Reading a nanobody interface with Blautia HPr

A leucine on one of the target's helices, with an isoleucine beside it, offers a nanobody a greasy spot to hold. The target is an HPr family phosphocarrier protein from Blautia. All structures and binding outcomes here come from computation, not measurement.

Target sequence: DRATRGIGNPTKFVIEPNIIVYTEKRGEKTMTVRKVQFESMDEVNRFLDVTEHFPFAVDLKRGSRTVNGKSILGVVSIGLGREMDFCAHVPELAPEITSSLGFCMR

Starting nanobody, numbered sequentially along the chain: QVQLVESGGGSVQAGGSLRLSCAASGYLSSIVALGWFRQAPGKEREGVAALATSGIALYYADSVKGRFTVSLDNAKNTVYLQMNSLKPEDTALYYCAARRSSYGRQYRPDEFDYWGQGTQVTVSA

Backbone model:
């Protein structure tokens, strides 16, 4: 099963209900926010290999910039070597997703 | 409308180097990436290298990694392909291309909107 946005369909990834979510809003989680950083284009491509298949939206944010986290030119526009917010539009990330993206999580 | 003009092609012996240039002009704010493609006789056009207009290299074909370098001179609106350690297999017509889409990581010709006329590179054994 895959993670789904909001109330909805199961996916191919198993969504673990106990995954810790960094929330921006009290009491009603609509997205999961983690810090990520990329040191090379190899890491950018590994990230996109995972995120391109998500059934939910992903944004990358740094300062006032928000870019599509499924777009290679979006991702590189933030810059290599810079910490940014990975914002997945689901209340929780499955452990398999977190593990797959461990190389870029901070 | 974007115009792309390649130059710098020629003949060189194996092991040699060449630097291709691609001068871009026109409505450049519409493009987000530029790349180099090549087409050898009897083969399909293939992606060689690409970079974002920010100057970040996005792609190198496995056959050219470590030998070719793509770069951008923003002041001259010119993209370069430095080709070192050339091999006879690098012989091809080389094209500069530009695209408007922020997607696509296969670097296939259909991902690119604007094309130059090509410049011939011939590497003799």
């Amino acid at each position: 099963d895959r993670a789904t946005r909001g109330i909805g369909n199961p996916t191919k990834f198993v969504i673990e209900p106990n995954i810790i979510v960094y929330t921006e809003k009290r009491g009603e989680k609509t997205m999961t926010v983690r810090k990520v950083q990329f040191e090379s284009m190899d890491e950018v491509n590994r990230f996109l290999d995972v995120t391109e298949h998500f059934p939910f939206a992903v944004d990358l944010k740094r300062g006032s910039r928000t870019v599509n986290g499924k777009s290679i030119l979006g991702v590189v526009s933030i810059g290599l070597g810079r910490e940014m917010d990975f914002c997945a539009h689901v209340p929780e990330l499955a452990p398999e997703i977190t593990s797959s993206l461990g190389f870029c999580m901070r | 409308q974007v115009q792309l003009v390649e130059s710098g092609g020629g003949s060189v012996q194996a092991g040699g180097s060449l630097r291709l240039s691609c001068a871009a002009s026109g409505y450049l704010s519409s493009i987000v990436a530029l790349g180099w493609f090549r087409q050898a006789p009897g083969k399909e056009r293939e992606g060689v290298a690409a970079l974002a207009t920010s100057g970040i290299a996005l792609y190198y074909a496995d056959s050219v990694k470590g030998r070719f370098t793509v770069s951008l001179d923003n002041a001259k609106n010119t993209v370069y392909l430095q080709m070192n350690s050339l091999k006879p297999e690098d012989t091809a017509l080389y094209y500069c291309a530009a695209r408007r889409s922020s997607y696509g990581r296969q670097y296939r010709p259909d991902e690119f909107d604007y094309w130059g006329q090509g410049t011939q590179v011939t590497v003799s054994a």

That leucine is the target's L73. With I72 and V76, it forms a hydrophobic patch covered by the binder's V32 (CDR1), I56 and L58 (CDR2). In CDR3, S102 hydrogen-bonds to target S71 and L73, Y103 to N68, and R105 reaches N45, D49 and E52. Every edit is to the binder, and each mutant is compared with the working design, the best so far.

1. Q: Could V32→T + R100→Q + R105→Y weaken the interaction with the target? A: Yes, it likely weakens it. No reliable pose emerges. V32 rested on target L73, while R105 formed salt bridges with D49 and E52 that tyrosine cannot make. R100 had no stable contact. The lost charge is a plausible cause, and the starting design stays.

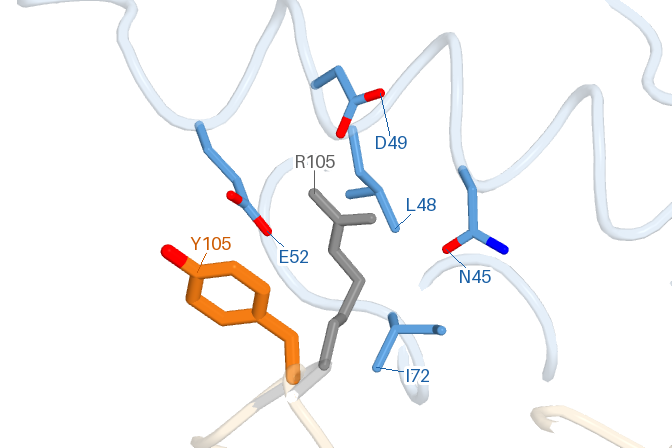
R105→Y overlaid on the earlier pose near N45, D49 and E52, with the old side chain gray, the new one orange and target residues blue. Here and below, any dashes link polar atoms that lie close in one sampled model; the text counts only contacts that most of the models share.

2. Q: Does G104→A + Q106→L compromise recognition of the target? A: Yes, predicted recognition is compromised, and the binding mode becomes uncertain. In CDR3, G104 only grazed target I72 and Q106 had no lasting partner, so the contacts explain little. Glycine may permit a turn that alanine resists.

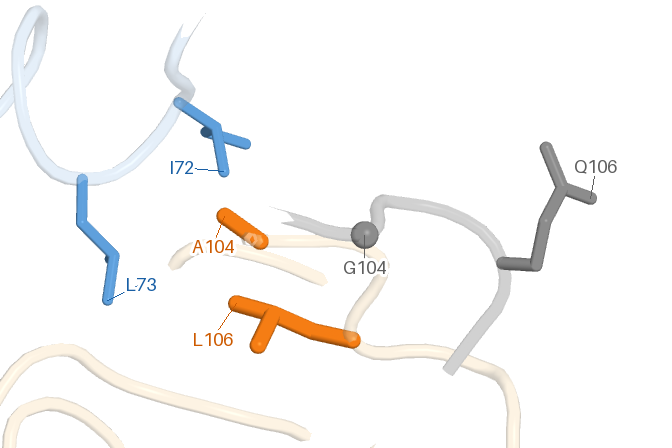
G104→A + Q106→L overlaid on the earlier pose beside target I72 and L73.

3. Q: Is it true that A52→L + A57→G would leave binding unaffected? A: No, predicted binding drops, with no dependable pose. These CDR2 alanines just brushed target L73 and M41, respectively. Leucine might crowd the interface, or glycine loosen the loop.

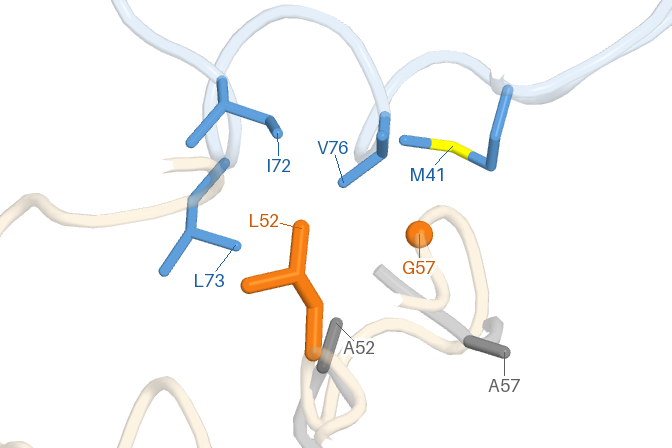
A52→L + A57→G overlaid on the earlier pose near target M41 and L73.

4. Q: Could R99→S + Y103→E weaken the interaction? A: Unlikely; it should strengthen it greatly. R99's faint contact with target I72 and L73 disappears. E103 keeps the hydrogen bond to N68 but gives up tyrosine's packing on K70 and S71. Elsewhere, S102 stops packing on L73 and R105 on I72, while the backbones of L58 and G104 gain hydrogen bonds to N45 and I72, and binder K65 pairs with target D42. The nanobody seems to seat better, though neither edit can be credited alone. This becomes the working design.

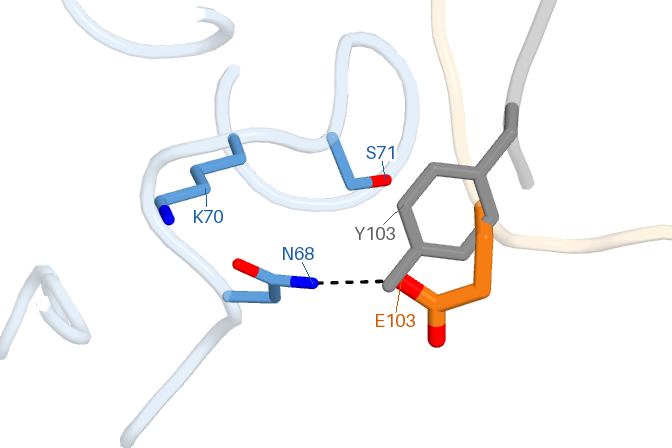
Y103→E beside target N68, K70 and S71.

5. Q: Does A57→P + G104→A + Q106→L compromise recognition? A: Yes, severely, in the prediction. P57 grazes target M41 as alanine did, but A104 loses the backbone bond to I72. Q106 lay against I72 and L73, whereas L106 reaches only I72. The pose shifts: L58 leaves L73, S102 picks up that packing and a backbone bond to I72, and E103 leans on S71. These new contacts apparently fail to compensate.

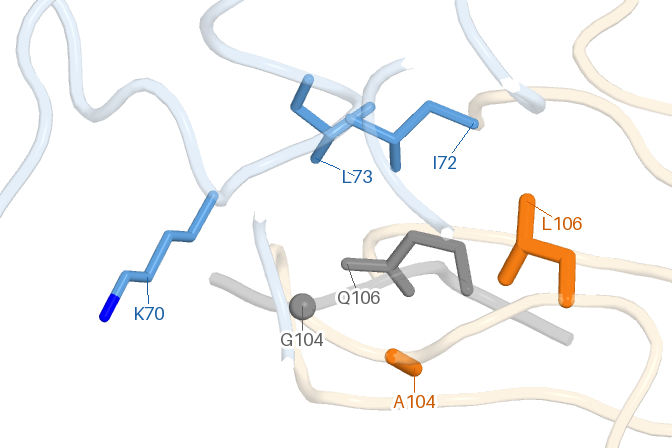
Q106→L + G104→A near target K70, I72 and L73.

6. Q: Is it true that V32→P + G104→A + Y107→K would leave binding unaffected? A: No, it is expected to drop. P32 still packs on target L73, and K107 turns a glancing contact into a salt bridge with D49. But A104 again lacks the bond to I72, L58 leaves V76, and Q106 leaves L73. Suspicion grows around alanine at 104.

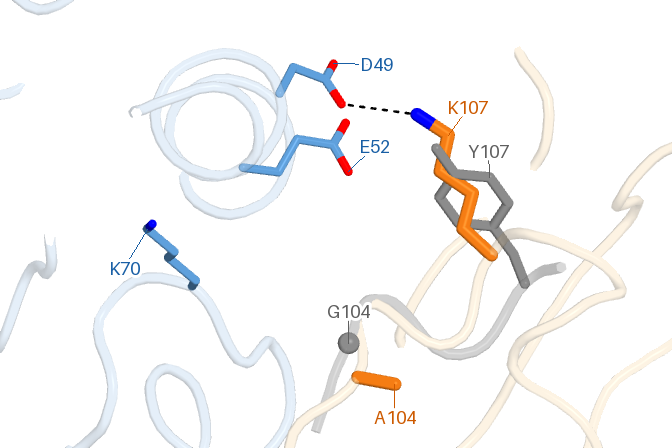
G104→A + Y107→K near target D49, E52 and K70.

7. Q: Could V32→F + L58→V + R108→P weaken the interaction? A: Yes, it likely weakens it greatly, and no convincing pose remains. Phenylalanine may be too large where V32 met target L73, and valine too short to span I72, L73 and V76 as L58 did. Proline also removes the charge that paired R108 with E52.

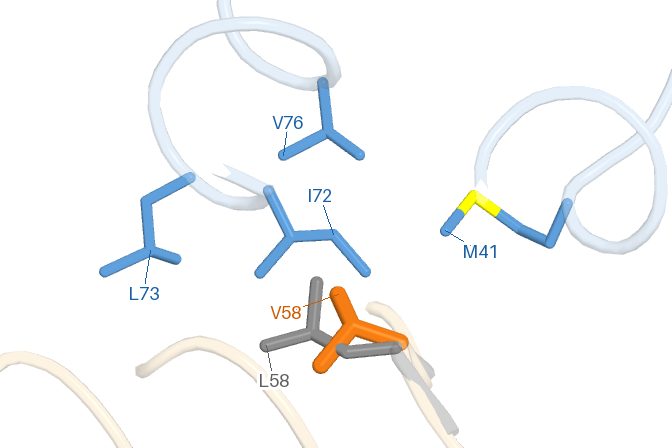
L58→V overlaid on the earlier pose against target I72, L73 and V76.

8. Q: Does L58→H + S102→T + R105→K compromise recognition? A: Yes, modelled recognition falls sharply, leaving the pose unresolved. Histidine brings polarity to the target's hydrophobic patch, and threonine adds a branch where S102 bonded to S71. Lysine keeps the charge at 105, but may not match arginine's ability to engage N45, D49 and E52 together.

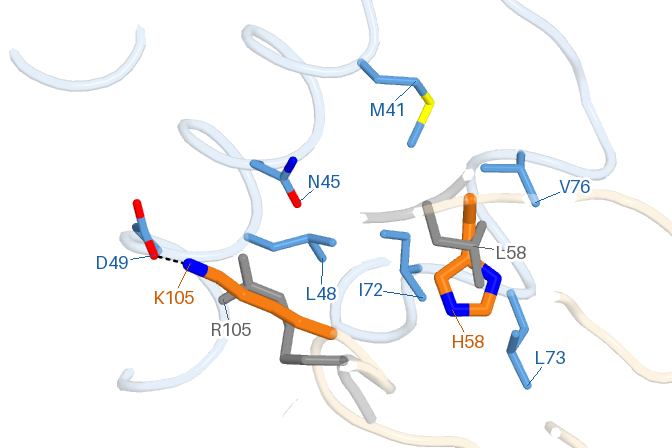
R105→K + L58→H near target N45, D49, I72 and L73.

9. Q: Is it true that S102→M + R105→F + R108→K would leave binding unaffected? A: No, predicted binding drops steeply, without a credible pose. Methionine adds bulk where S102 sat close to target S71. Phenylalanine cannot replace R105's salt bridges to D49 and E52, which probably matters more than shortening the positive side chain that met E52 from 108.

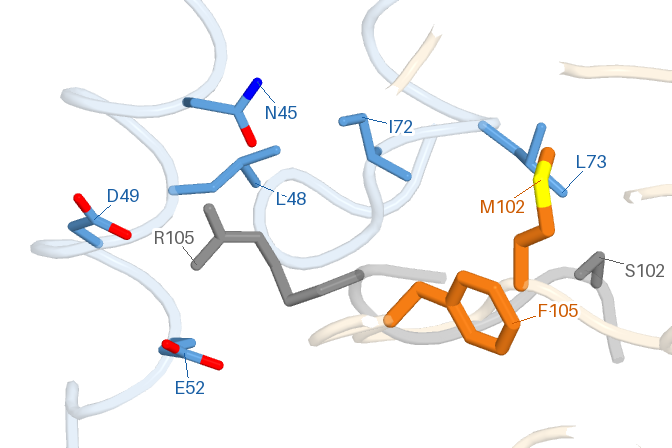
R105→F + S102→M overlaid on the earlier pose near target D49, E52 and L73.

10. Q: Could L58→W + S101→H + Q106→N weaken the interaction? A: Yes, it likely weakens it badly; the nanobody finds no settled position. All three residues touched target L73, S101 only lightly. Tryptophan and histidine may overfill that space, while asparagine has less reach than the glutamine that lay on I72 and L73.

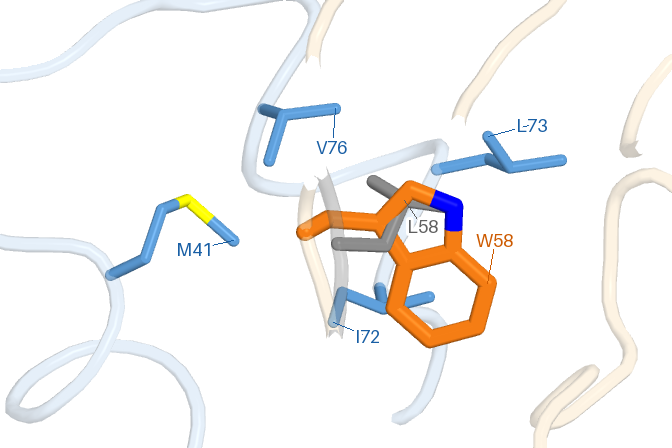
L58→W overlaid on the earlier pose against target I72, L73 and V76.

11. Q: Does Q106→L + Y107→K + D110→E compromise recognition? A: No, predicted recognition improves. L106 covers target I72 and L73 as glutamine did, but with a nonpolar side chain that should suit them better. K107 and E110 have no stable partner, L58 leaves V76, and R108 loses its salt bridge to E52. Leucine is the likeliest contributor, though it is not isolated. Both L106 and K107 appeared earlier in losing mutants, always alongside G104→A. This is the new working design.

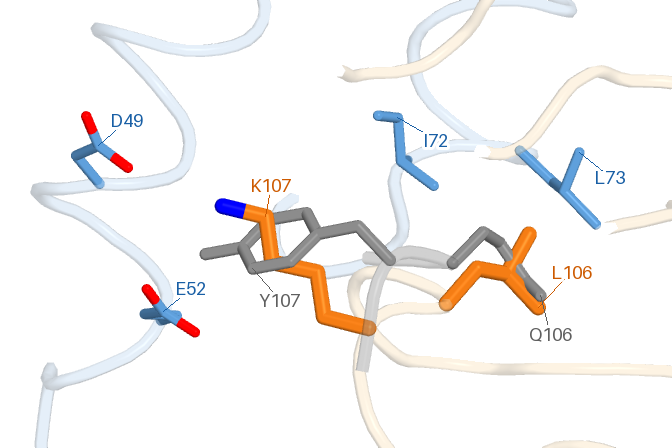
Q106→L + Y107→K near target D49, E52, I72 and L73.

12. Q: Is it true that Y59→H + R105→A would leave binding unaffected? A: No, computed binding drops. Position 59 in CDR2 stays marginal, brushing target N45 and now I72. Alanine surrenders R105's hydrogen bonds to N45 and the L48 backbone, along with its salt bridges. K107 and R108 step in at D49 and E52, but seem to be incomplete substitutes.

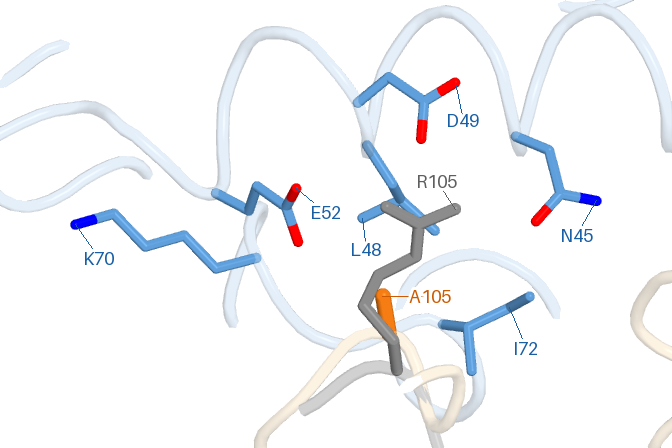
R105→A facing target N45, L48, D49 and E52.

13. Q: Could E103→Y + R105→F + L106→M weaken the interaction? A: Yes, it likely weakens it greatly, and no trustworthy pose appears. Tyrosine bonded to target N68 in the starting design, as glutamate does now, and methionine remains hydrophobic for I72 and L73. Stripping the charge from 105 is the most obvious chemical loss.

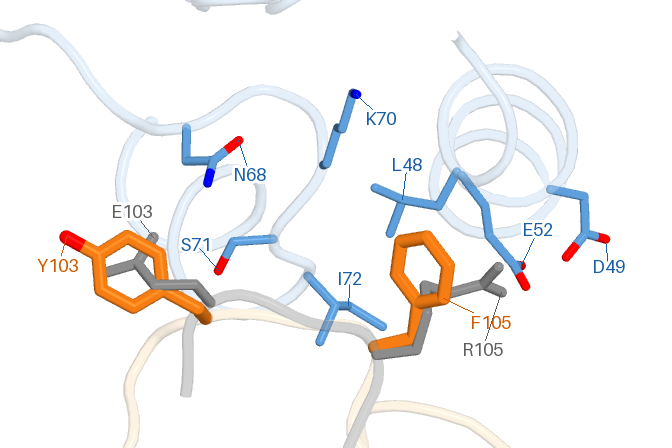
R105→F + E103→Y near target D49, E52, N68 and K70.

14. Q: Does I56→L + L58→I + G104→E compromise recognition? A: Yes, the predicted loss is large, with no clear pose. I56 packed on target M41 and V76, and L58 on I72 and L73; swapping these isomers preserves greasiness but changes shape. Glutamate also puts bulk and charge where G104's backbone bonded to I72.

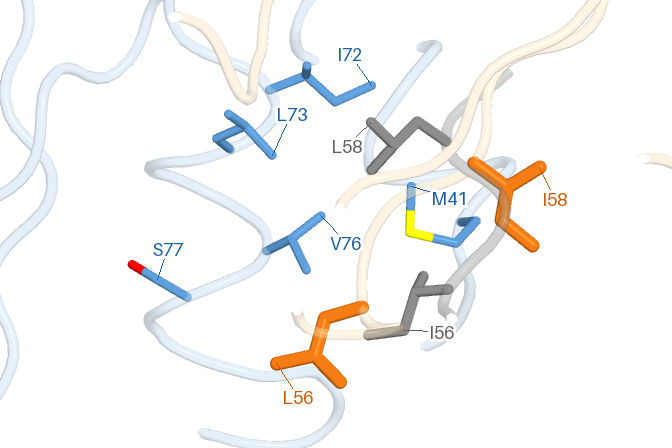
L58→I + I56→L overlaid on the earlier pose near target M41, I72, L73 and V76.

15. Q: Is it true that G104→R + R105→L would leave binding unaffected? A: No, it is predicted to fall a long way. R104 keeps the backbone bond to target I72, so that bond does not strictly require glycine. L105 still packs on L48 and E52 but loses arginine's polar contacts. K107 takes up N45 and D49, and S102 packs on L73, yet moving the arginine one place back evidently does not preserve its role.

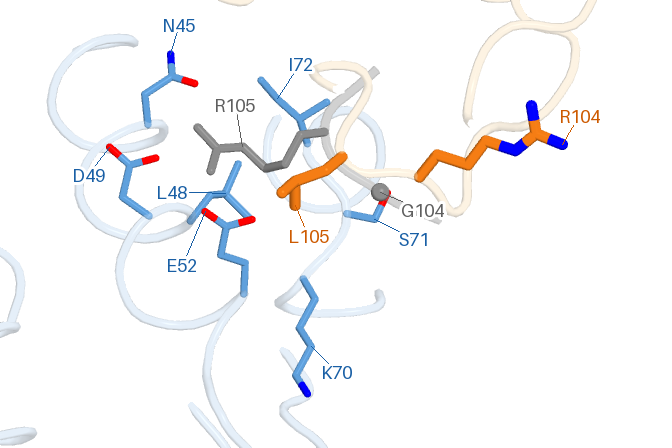
R105→L + G104→R near target L48, D49, E52 and I72.

16. Q: Could L58→I + Y59→F weaken the interaction? A: Yes, it likely weakens it a great deal, leaving the pose in doubt. Y59 hardly touched target N45 and loses only a hydroxyl. That points toward position 58, where branching next to the backbone may spoil the fit against I72 and L73 or the backbone bond to N45.

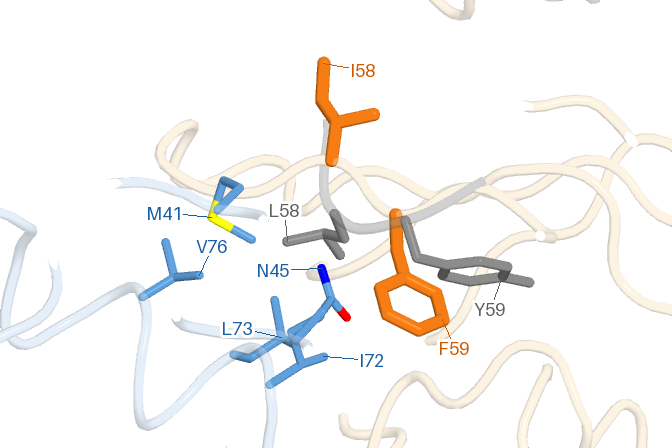
L58→I + Y59→F overlaid on the earlier pose near target N45, I72 and L73.

17. Q: Does V32→T + A57→G + E103→Y compromise recognition? A: Yes, modelled recognition suffers heavily, with no reliable pose. Threonine brings a hydroxyl to target L73, glycine removes a light touch on M41, and tyrosine replaces the glutamate bonded to N68. Binder R105 and L58 are intact, so keeping them is not enough.

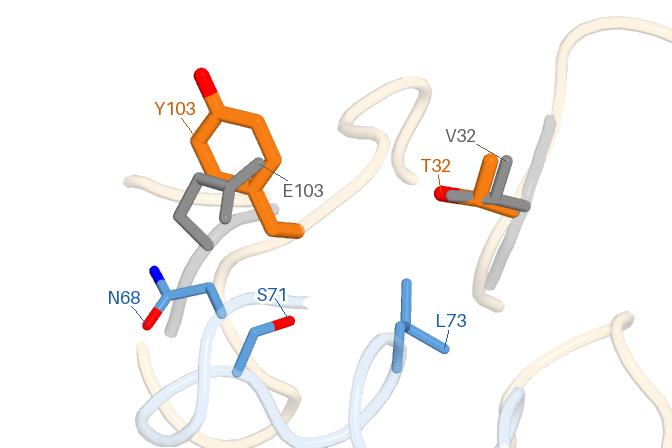
E103→Y + V32→T overlaid on the earlier pose near target N68, S71 and L73.

18. Q: Is it true that A33→V + L58→R + R105→I would leave binding unaffected? A: No, expected binding drops sharply, and the pose is uncertain. Valine enlarges a CDR1 residue that just reached target L73. The other edits invert the matching chemistry, offering charge to hydrophobic I72 and L73 and a hydrocarbon to acidic D49 and E52.

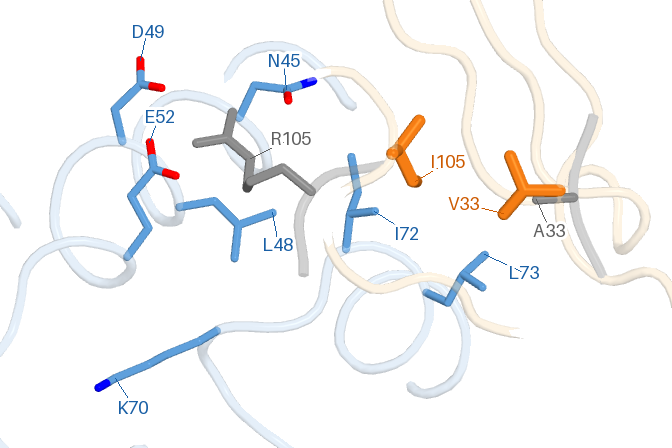
R105→I + A33→V overlaid on the earlier pose near target D49, E52 and L73.

The best design is mutant 11, carrying R99→S + Y103→E + Q106→L + Y107→K + D110→E. Its interface is confidently modelled, and it is predicted to bind far better than the start.

Final sequence: QVQLVESGGGSVQAGGSLRLSCAASGYLSSIVALGWFRQAPGKEREGVAALATSGIALYYADSVKGRFTVSLDNAKNTVYLQMNSLKPEDTALYYCAASRSSEGRLKRPEEFDYWGQGTQVTVSA

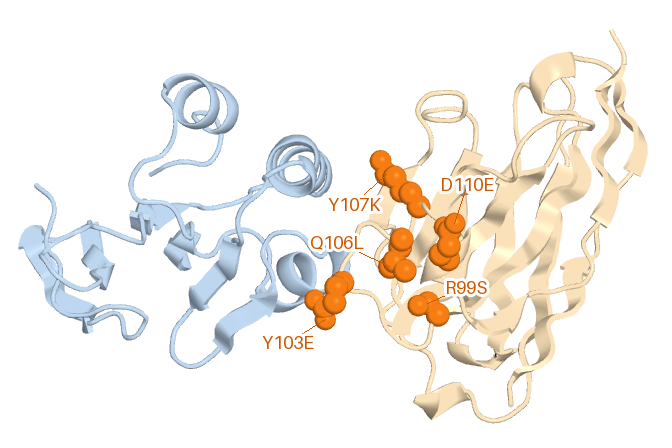
The final complex, with the target pale blue, the binder pale orange and side chains that differ from the start as orange spheres.

What does this target want? The predictions favor aliphatic cover for its M41, I72, L73 and V76, supplied by binder V32, I56, L58 and L106. They favor arginine at binder 105, which packs on target L48 while engaging N45, D49 and E52. Between these regions, they favor a small serine at 102 against S71, glutamate at 103 for N68, and glycine at 104, bonded backbone to backbone with I72.

They argue against replacing R105, even with lysine, reshaping L58, even to isoleucine, or adding a side chain at 104. Because edits always came in groups, these preferences are inferred from recurring patterns. A new salt bridge elsewhere does not guarantee better predicted binding: several losing mutants gain one, and the best design gives one up.